The target is an interleukin family protein from Laurasiatheria.

Target sequence: MKASGLPICLLSAAFYLFWTPSAGLKTLHLGSCVINTNLQEMRSGFSEIRDSVQAKDEIIDIRILRKTESLQDTKPADQCCLLRHVLRLYLDKVFKNYQTPDQHILRKTSSLANSFLTIKKDLRLCHAHMTCPCGEEAMEKYSQILSHFEELTPQAAVVKALGELDILLQWMEEMK

Starting binder sequence: MPSSPDDEERAALLAELIREFRRRIKSPSEFIFAAYLMISAYESGGSPDELRARFDEILDELSD

Predicted starting complex, target first:
Amino acid sequence: MKASGLPICLLSAAFYLFWTPSAGLKTLHLGSCVINTNLQEMRSGFSEIRDSVQAKDEIIDIRILRKTESLQDTKPADQCCLLRHVLRLYLDKVFKNYQTPDQHILRKTSSLANSFLTIKKDLRLCHAHMTCPCGEEAMEKYSQILSHFEELTPQAAVVKALGELDILLQWMEEMK
Amino acid sequence: MPSSPDDEERAALLAELIREFRRRIKSPSEFIFAAYLMISAYESGGSPDELRARFDEILDELSD
């Protein structure tokens, strides 16, 4: 037995329980708004359906979520508002309108949408406490994302936006 | 089968909330979306109060 950890039996049990409950959680610092998200769980869930969803996207030369609109490249004061609007876009226009006979995909997208509702609620609390202001950069970047979405037919936009969830989840992962 | 009194309360509440979605949501696709969101919240271990709150949030997402 490797007892390399001091009191490995006691502290490792406590460390394991303490660590395990927070596994996959990430703290997002969006300016003054600080929230905890189940990001690893969301990324793992999307990875199970990514190939299937992205294979249905037939328009390969257009992207809705572009590098210039990323959270990391947005000044801290505008990050919360930008994310809040992007989550609203996904809930209002993507998850609600995505239809599939595949029960596995439907369950995974519903779990992702449920996680998005939780994040949106947390960001709304920041907004109510004046720690999620909507500055000019946030609104301009969201306007660009929405414009990219609206350039497509509704059906094509929904499929493409769902496939781009790995981009959005990566944006959140890159936050400090 | 629920394994505790809280599980029974949560399961009964889930069924009631889905029936209420059925009454209030006219679009079949929106009903399925709402139902799956509610089932996902239940499977994640939401308390009865959390499930009721999520029900309201889902209806808010579906309104104009």
């Amino acid at each position: 037995m490797k007892a390399s950890g001091l009191p490995i039996c006691l502290l490792s049990a406590a460390f394991y329980l303490f660590w395990t409950p927070s596994a996959g959680l990430k703290t997002l610092h969006l300016g003054s708004c600080v929230i905890n998200t189940n990001l690893q769980e969301m990324r793992s869930g999307f990875s199970e359906i990514r190939d299937s969803v992205q294979a249905k996207d037939e328009i390969i030369d257009i992207r809705i979520l572009r590098k210039t609109e990323s959270l990391q490249d947005t000044k801290p004061a505008d990050q919360c508002c930008l994310l809040r609007h992007v989550l609203r876009l996904y809930l209002d226009k993507v998850f609600k309108n995505y239809q599939t006979p595949d029960q596995h995909i439907l369950r995974k997208t519903s779990s992702l949408a449920n996680s998005f509702l939780t994040i949106k609620k947390d960001l709304r609390l920041c907004h109510a406490h004046m720690t999620c202001p909507c500055g000019e950069e946030a609104m301009e970047k969201y306007s660009q994302i929405l414009s990219h979405f609206e350039e497509l037919t509704p059906q094509a936009a929904v499929v493409k936006a769902l496939g781009e969830l790995d981009i959005l989840l990566q944006w959140m992962e890159e936050m400090k | 089968m629920p394994s505790s009194p809280d599980d029974e309360e949560r399961a009964a509440l889930l069924a009631e909330l889905i029936r209420e979605f059925r009454r209030r949501i006219k679009s079949p696709s929106e009903f399925i979306f709402a139902a799956y969101l509610m089932i996902s919240a239940y499977e994640s271990g939401g308390s009865p109060d959390e499930l009721r709150a999520r029900f309201d949030e889902i209806l808010d997402e579906l309104s104009d």

Every structure described here, and every gain, loss or tie in binding, is a computed estimate and not a laboratory measurement.

## Mutant 1: R54I

The first substitution replaced Arg54, on the binder's third helix. In the starting design, the first lead, Arg54 hydrogen-bonded to the side chains of the target's Asn114 and Thr118 and to the backbone of Asn114, and it packed against Leu117. Carrying R54I, the mutant was probably a weaker binder than the current lead. Ile54 made no lasting contact with the target, and the binder's Leu37 lost its packing on Leu117. Glu57 gained contacts with Leu117 and Arg124, apparently not enough to compensate. The likely reason is that isoleucine cannot hydrogen-bond through its side chain, so the polar links to Asn114 and Thr118 had no replacement.

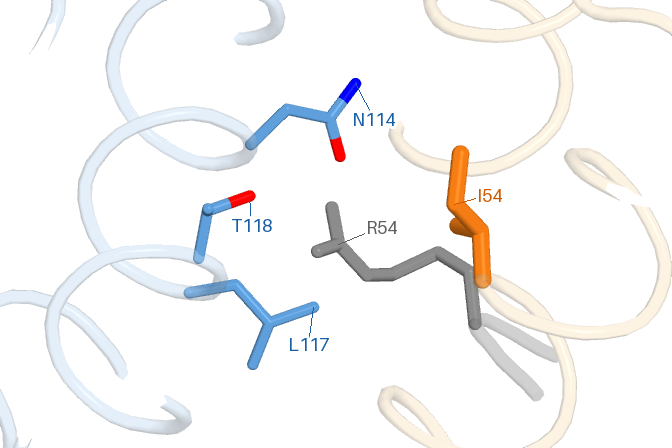
Close-up of R54I, with the old side chain in gray, the new one in orange and the target's Asn114, Leu117 and Thr118 in blue. Here and below, any dashes link polar atoms that lie close in one sampled model; the text follows the consensus of the predictions, so the two can differ.

## Mutant 2: F33E

Phe33 sits on the binder's second helix, where its ring packed on the target's Phe95 and Lys96. The substitution put a glutamate there. When introduced into the current lead, still the starting design, F33E was predicted to impair binding to the target severely. The model could not place this mutant reliably on the target, so no new contacts can be read. Glutamate might have paired with Lys96, but it probably could not replace an aromatic ring against Phe95.

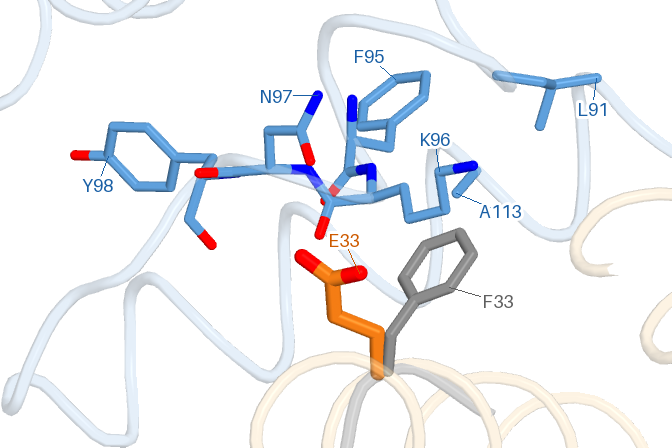
Close-up of F33E, laid onto the earlier design's pose, with the target's Leu91, Phe95, Lys96, Asn97, Tyr98 and Ala113.

## Mutant 3: L37Y

Leu37, one helical turn after Phe33, packed on the target's Ala113, Asn114 and Leu117. Here it became tyrosine. After L37Y, the predicted affinity for the target was far lower than the current lead's. Again the model gave no trustworthy placement, so the contacts themselves offer no explanation. A reasonable inference is size: tyrosine is much bulkier than leucine and may not fit in the same space.

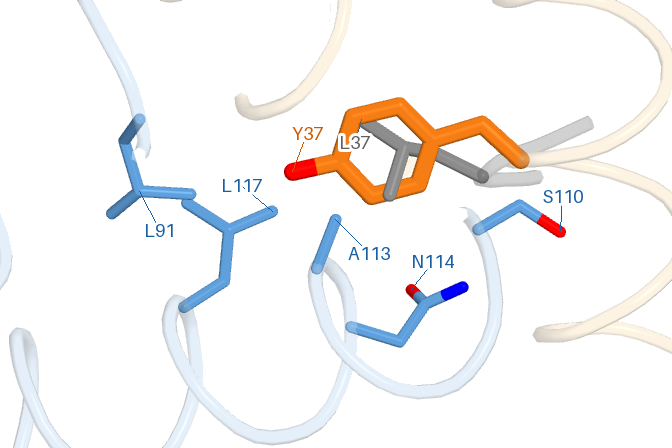
Close-up of L37Y, with the target's Leu91, Ser110, Ala113, Asn114 and Leu117.

## Mutant 4: Y36I

Tyr36, also on the second helix, hydrogen-bonded to the target's Gln103 and packed on Leu106 and Arg107. The substitution was isoleucine. Y36I vs. the current lead (predicted binding): advantage to the mutant, which became the new lead. Ile36 kept only the packing on Leu106, and neighboring Leu37 no longer packed on Ala113 or Leu117. Fewer contacts do not explain a predicted gain. Perhaps a smaller, wholly nonpolar side chain simply suits Leu106 better.

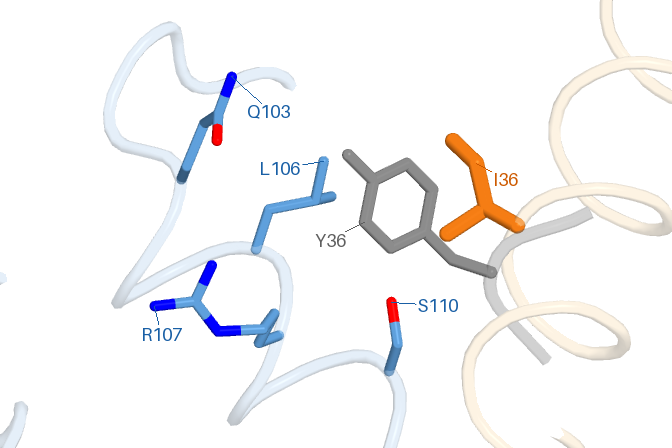
Close-up of Y36I, with the target's Gln103, Leu106, Arg107 and Ser110.

## Mutant 5: L37Y

The same tyrosine was tried again, now beside Ile36. In this lead, Leu37 packed on the target's Ser110, and its backbone hydrogen-bonded to Asn114. Carrying L37Y, the mutant was probably a much weaker binder than the current lead. No dependable pose emerged this time either. Trimming residue 36 had not made tyrosine acceptable next door, which is consistent with position 37 itself having little room for a bulky ring.

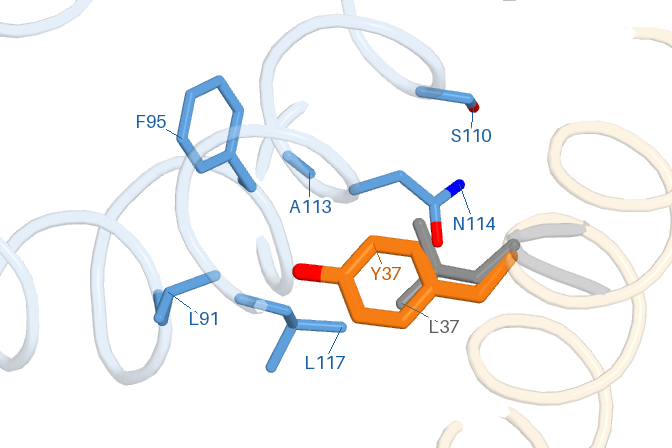
Close-up of L37Y beside Ile36, with the target's Leu91, Phe95, Ser110, Ala113, Asn114 and Leu117.

## Mutant 6: R54N

Position 54 was revisited with asparagine, a shorter side chain that remains polar. Arg54 still hydrogen-bonded to the target's Asn114, through both side chain and backbone, and to Thr118, and it packed on Leu117. When introduced into the current lead, R54N was predicted to have no real effect on binding to the target, and the lead stayed as it was. Asn54 kept a hydrogen bond to Asn114 only. Elsewhere, the binder's Asp60 formed a salt bridge with the target's Arg124, which may have offset the lost contacts.

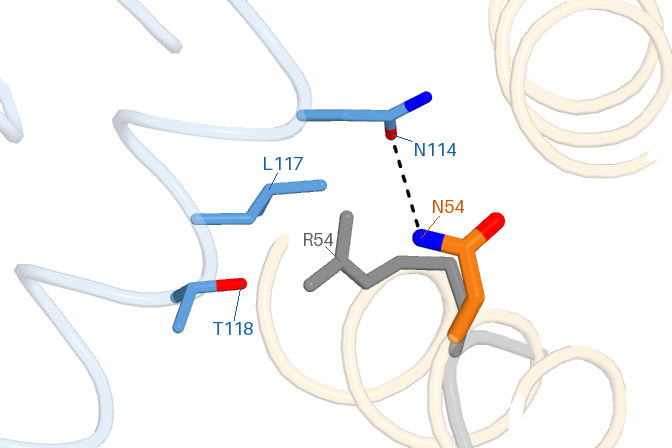
Close-up of R54N, with the target's Asn114, Leu117 and Thr118.

## Mutant 7: A41N/E57Y

Two substitutions came together. Ala41, on the second helix, only grazed the target's Asn114. Glu57, on the third, formed a salt bridge with Lys121. After A41N/E57Y, the predicted affinity for the target was about the same, so neither was carried forward. Asn41 still only grazed Asn114. Tyr57 packed on Leu117 and Lys121, while the binder's Arg54 lost its packing on Leu117. Packing may have made up for the lost charge pair, though the two changes were not separated.

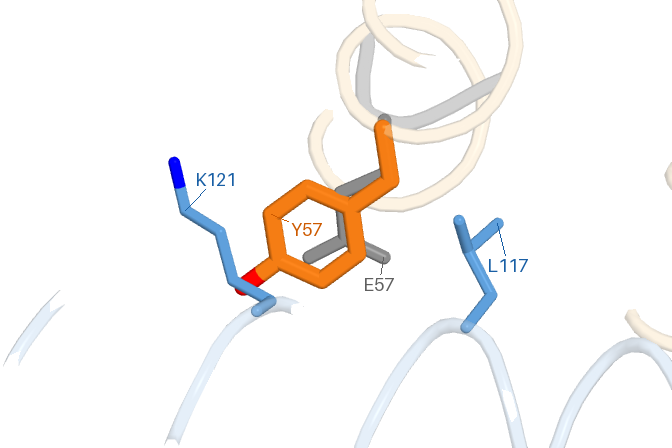
Close-up of E57Y, with the target's Leu117 and Lys121.

## Mutant 8: S29K

Ser29, on the second helix, made no lasting contact with the target. Lysine took its place. S29K vs. the current lead (predicted binding): advantage to the mutant, and Lys29 was carried forward. The new side chain hydrogen-bonded to the target's Asn97, and the binder's Asp60 gained a salt bridge with Arg124. Lysine is longer than serine, so it could plausibly reach a polar partner that serine could not.

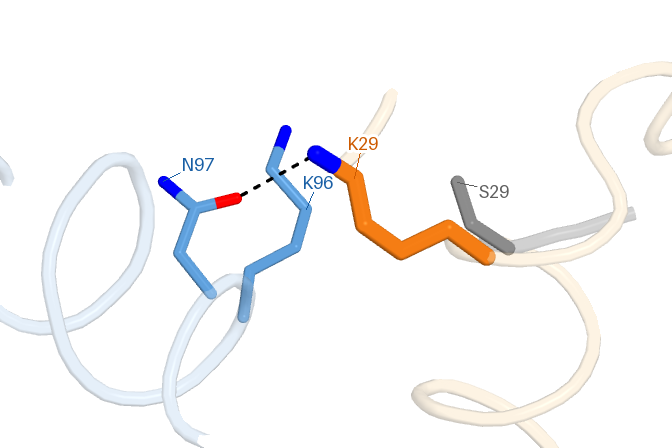
Close-up of S29K, with the target's Lys96 and Asn97.

## Mutant 9: S40N/E57D

Ser40, on the second helix, packed on the target's Ser110 and hydrogen-bonded to Asn114. Glu57, on the third, paired with Lys121. Carrying S40N/E57D, the mutant was probably a stronger binder than the current lead, and it replaced it. Asn40 kept both of serine's contacts, then added packing on Ser111 and a hydrogen bond to the backbone of Arg107. Asp57 kept the salt bridge with Lys121. Nearby, the binder's Asp64 gained a salt bridge with Lys120, and Glu61 no longer sat close to the like-charged Asp92. Asparagine's larger polar side chain may have helped, but the pair was never split, so the credit stays shared.

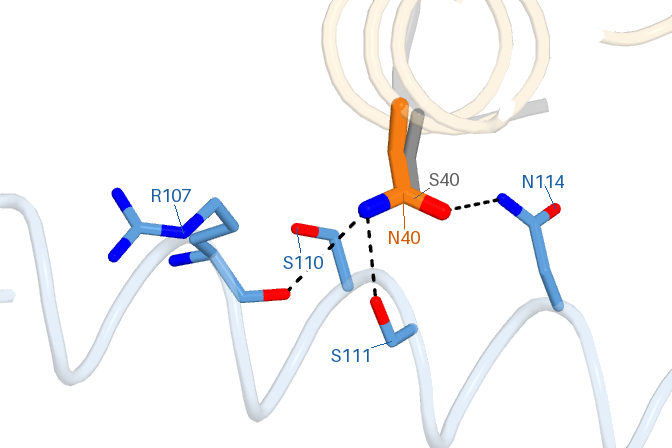
Close-up of S40N, with the target's Arg107, Ser110, Ser111 and Asn114.

## Mutant 10: E61Q

Glu61, on the third helix, packed on the target's Leu91 and Leu117 and formed a salt bridge with Lys120. Glutamine is nearly the same size but uncharged. When introduced into the current lead, E61Q was predicted to leave binding to the target essentially unchanged, and it was not kept. Gln61 packed as before and hydrogen-bonded to Lys120. The similar shape and the surviving polar contact probably account for the tie.

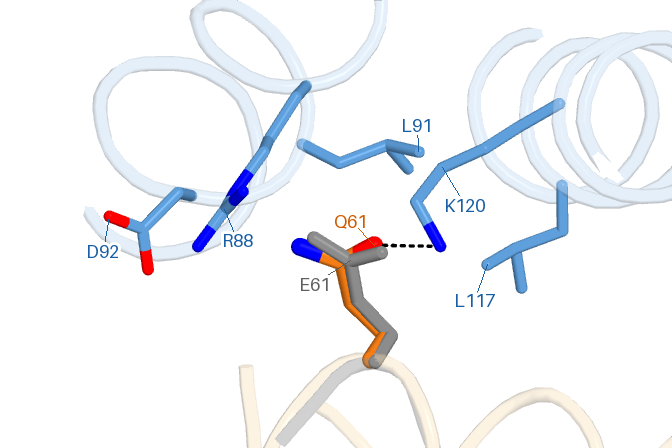
Close-up of E61Q, with the target's Arg88, Leu91, Asp92, Leu117 and Lys120.

## Mutant 11: A53E

Ala53, near the start of the third helix, just reached the target's Lys121. Glutamate was substituted. After A53E, the predicted affinity for the target was about the same, so the lead did not change. Glu53 did form a salt bridge with Lys121. The binder's Asp57 already paired with that lysine, so a second acid may have added little.

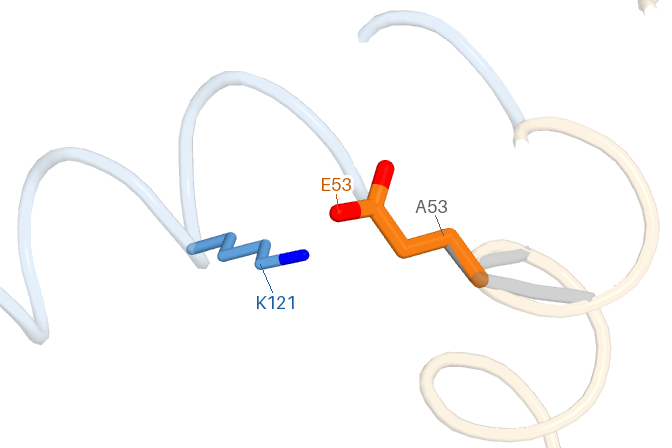
Close-up of A53E, with the target's Lys121.

## Mutant 12: P48K

Pro48, at the beginning of the third helix, had no lasting contact with the target, and lysine replaced it. P48K vs. the current lead (predicted binding): a near tie, with the lead retained. Lys48 made no lasting contact either, so the change probably lay too far from the interface to matter.

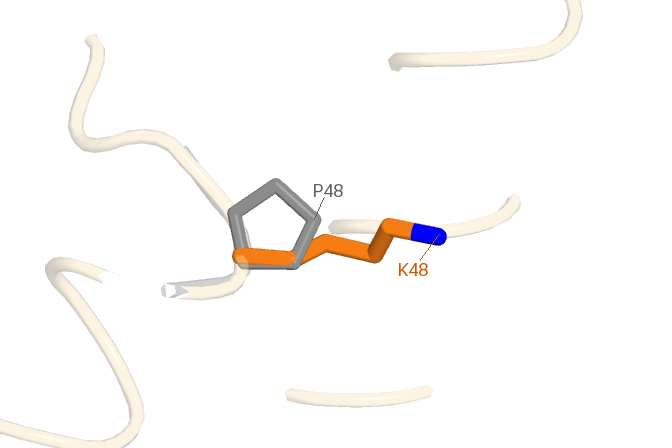
Close-up of P48K, where no target residue is close enough to be drawn.

## Mutant 13: I39T/A53S/E61Q

Three substitutions arrived at once. Ile39, on the second helix, did not contact the target. Ala53 just reached Lys121, and Glu61 packed on Leu91 and Leu117 while pairing with Lys120. Carrying I39T/A53S/E61Q, the mutant was probably a stronger binder than the current lead, and all three changes were kept. Thr39 still touched nothing on the target. Ser53 hydrogen-bonded to Lys121, and Gln61 kept its packing while hydrogen-bonding to both Asp92 and Lys120. E61Q alone had tied on this same background, so it does not explain the predicted gain by itself. The new polar contacts may have helped together, but the contributions remain unresolved.

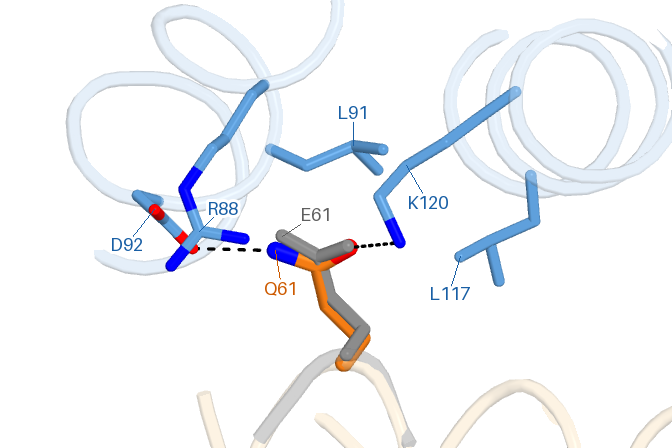
Close-up of E61Q in the I39T/A53S/E61Q mutant, with the target's Arg88, Leu91, Asp92, Leu117 and Lys120.

## Mutant 14: R54W/D64N

Arg54 now hydrogen-bonded to the target's Thr118 and the backbone of Asn114, and packed on Asn114 and Leu117. Asp64, in the loop at the binder's end, packed on Arg88 and formed salt bridges with Arg88 and Lys120. When introduced into the current lead, R54W/D64N was predicted to impair binding to the target severely. Trp54 still packed on Asn114 and Leu117 but made no hydrogen bonds, and Asn64 had no lasting contact. The binder's Asn40 also lost its hydrogen bonds to Arg107, Ser111 and Asn114. The broad loss of polar contacts is a plausible cause, though this mutant cannot divide the blame.

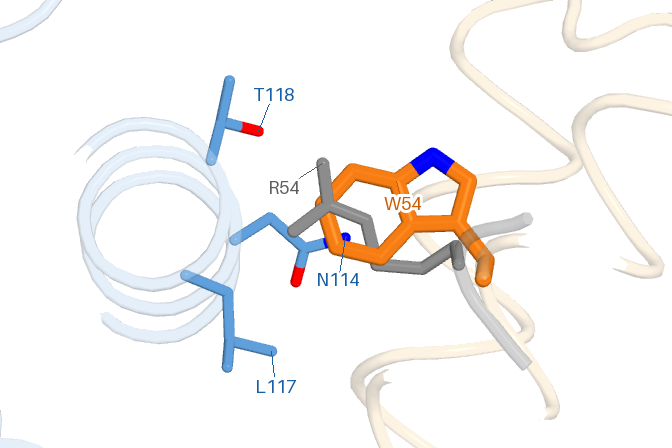
Close-up of R54W, with the target's Asn114, Leu117 and Thr118.

## Mutant 15: L37S/N40Y/D57E

Leu37 packed on the target's Ser110 and Asn114, with a backbone hydrogen bond to Asn114. Asn40 packed on Ser110 and Ser111 and hydrogen-bonded to Ser111, Asn114 and the backbone of Arg107. Asp57 paired with Lys121. After L37S/N40Y/D57E, the predicted affinity for the target was far lower. The model found no reliable pose. Serine gives up most of leucine's nonpolar surface, and tyrosine is far bulkier than asparagine; either could be responsible, and the data do not say which.

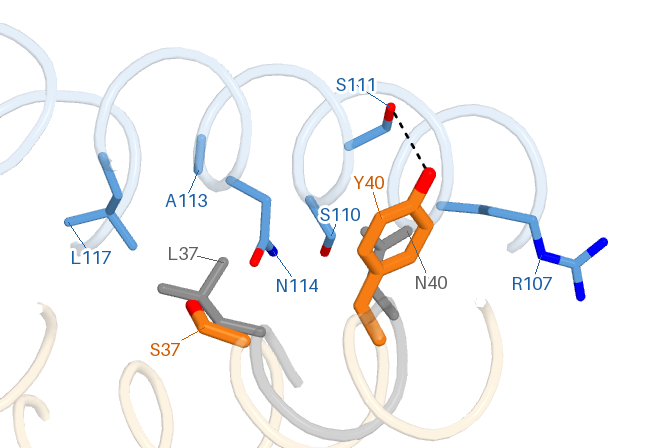
Close-up of L37S and N40Y, with the target's Arg107, Ser110, Ser111, Ala113, Asn114 and Leu117.

## Mutant 16: D64N

This mutant tested the loop substitution alone. Asp64 packed on the target's Arg88 and formed salt bridges with Arg88 and Lys120. D64N vs. the current lead (predicted binding): close to a tie, and the lead kept its aspartate. Asn64 hydrogen-bonded to Arg88 through both side chain and backbone, which may have covered for the missing charge. The result also suggests that D64N alone did not cause the large predicted loss of R54W/D64N.

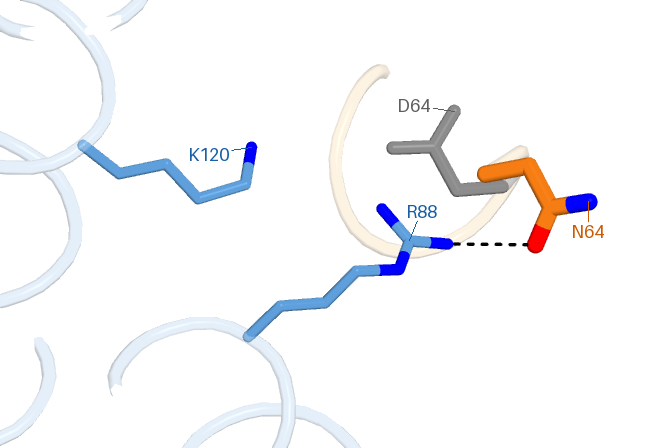
Close-up of D64N, with the target's Arg88 and Lys120.

## Mutant 17: L37V/N40A/R54Y

Three contact residues changed together: Leu37, packed on the target's Ser110 and Asn114; Asn40, with its hydrogen bonds to Arg107, Ser111 and Asn114; and Arg54, bonded to Asn114 and Thr118 and packed on Leu117. Carrying L37V/N40A/R54Y, the mutant was probably a much weaker binder than the current lead. It had no dependable pose. Valine is smaller than leucine, and alanine cannot hydrogen-bond through its side chain, so several contacts may have failed at once. No single change can be blamed.

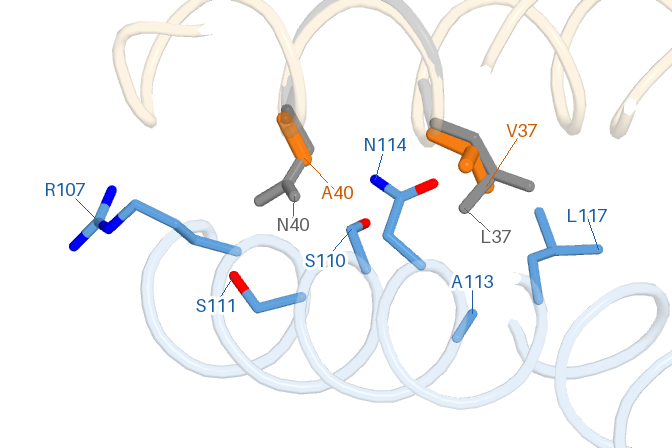
Close-up of L37V and N40A, laid onto the earlier design's pose, with the target's Arg107, Ser110, Ser111, Ala113, Asn114 and Leu117.

## Mutant 18: F33I

Phe33 still packed on the target's Phe95 and Lys96 when isoleucine replaced it. When introduced into the current lead, F33I was predicted to impair binding to the target severely. Ile33 packed on Lys96 but no longer on Phe95, and the binder's distant Asp64 lost its contacts with Arg88. Isoleucine is nonpolar too, so the aromatic ring itself, or its larger surface, probably matters here.

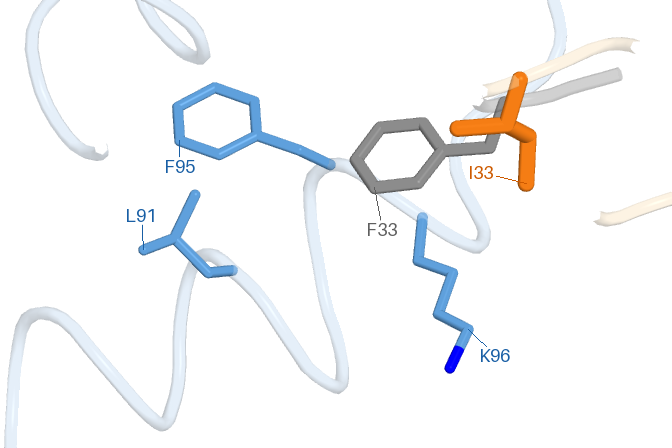
Close-up of F33I, with the target's Leu91, Phe95 and Lys96.

## The final lead

The best design was the one carrying S29K, Y36I, I39T, S40N, A53S, E57D and E61Q. It was predicted to bind far better than the starting design.

Final binder sequence: MPSSPDDEERAALLAELIREFRRRIKSPKEFIFAAILMTNAYESGGSPDELRSRFDDILDQLSD

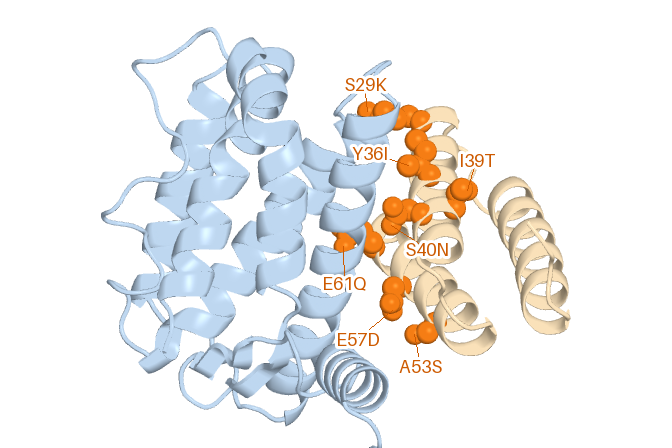
The whole final complex, with the target in pale blue, the binder in pale orange and the side chains that differ from the start as orange spheres.

## What this target wants from a binder

The predictions favor a nonpolar core on the second helix. Position 33 wants an aromatic ring against the target's Phe95 and Lys96; both glutamate and isoleucine fared far worse. Position 37 wants leucine: tyrosine failed twice alone, while serine and valine failed only in combinations. At position 36, isoleucine against Leu106 was favored over tyrosine.

Around that core, polar side chains suit the target. Lysine at 29 can reach Asn97. Asparagine at 40 bonds with the Arg107 to Asn114 stretch, though its benefit was never isolated. Position 54 favors a side chain that can hydrogen-bond to Asn114: arginine served well and asparagine tied, while isoleucine was worse. The aromatic replacements there appeared only in failed combinations.

The third helix and the loop after it face the target's Arg88, Lys120, Lys121 and Arg124, so acidic or neutral polar residues fit at 53, 57, 60, 61 and 64. Exact charge seems less critical, since E61Q and D64N each tied alone, and a second acid near Lys121 brought no predicted gain.

The main things to avoid are losing the ring at 33, adding bulk at 37, and giving up hydrogen bonding at 54.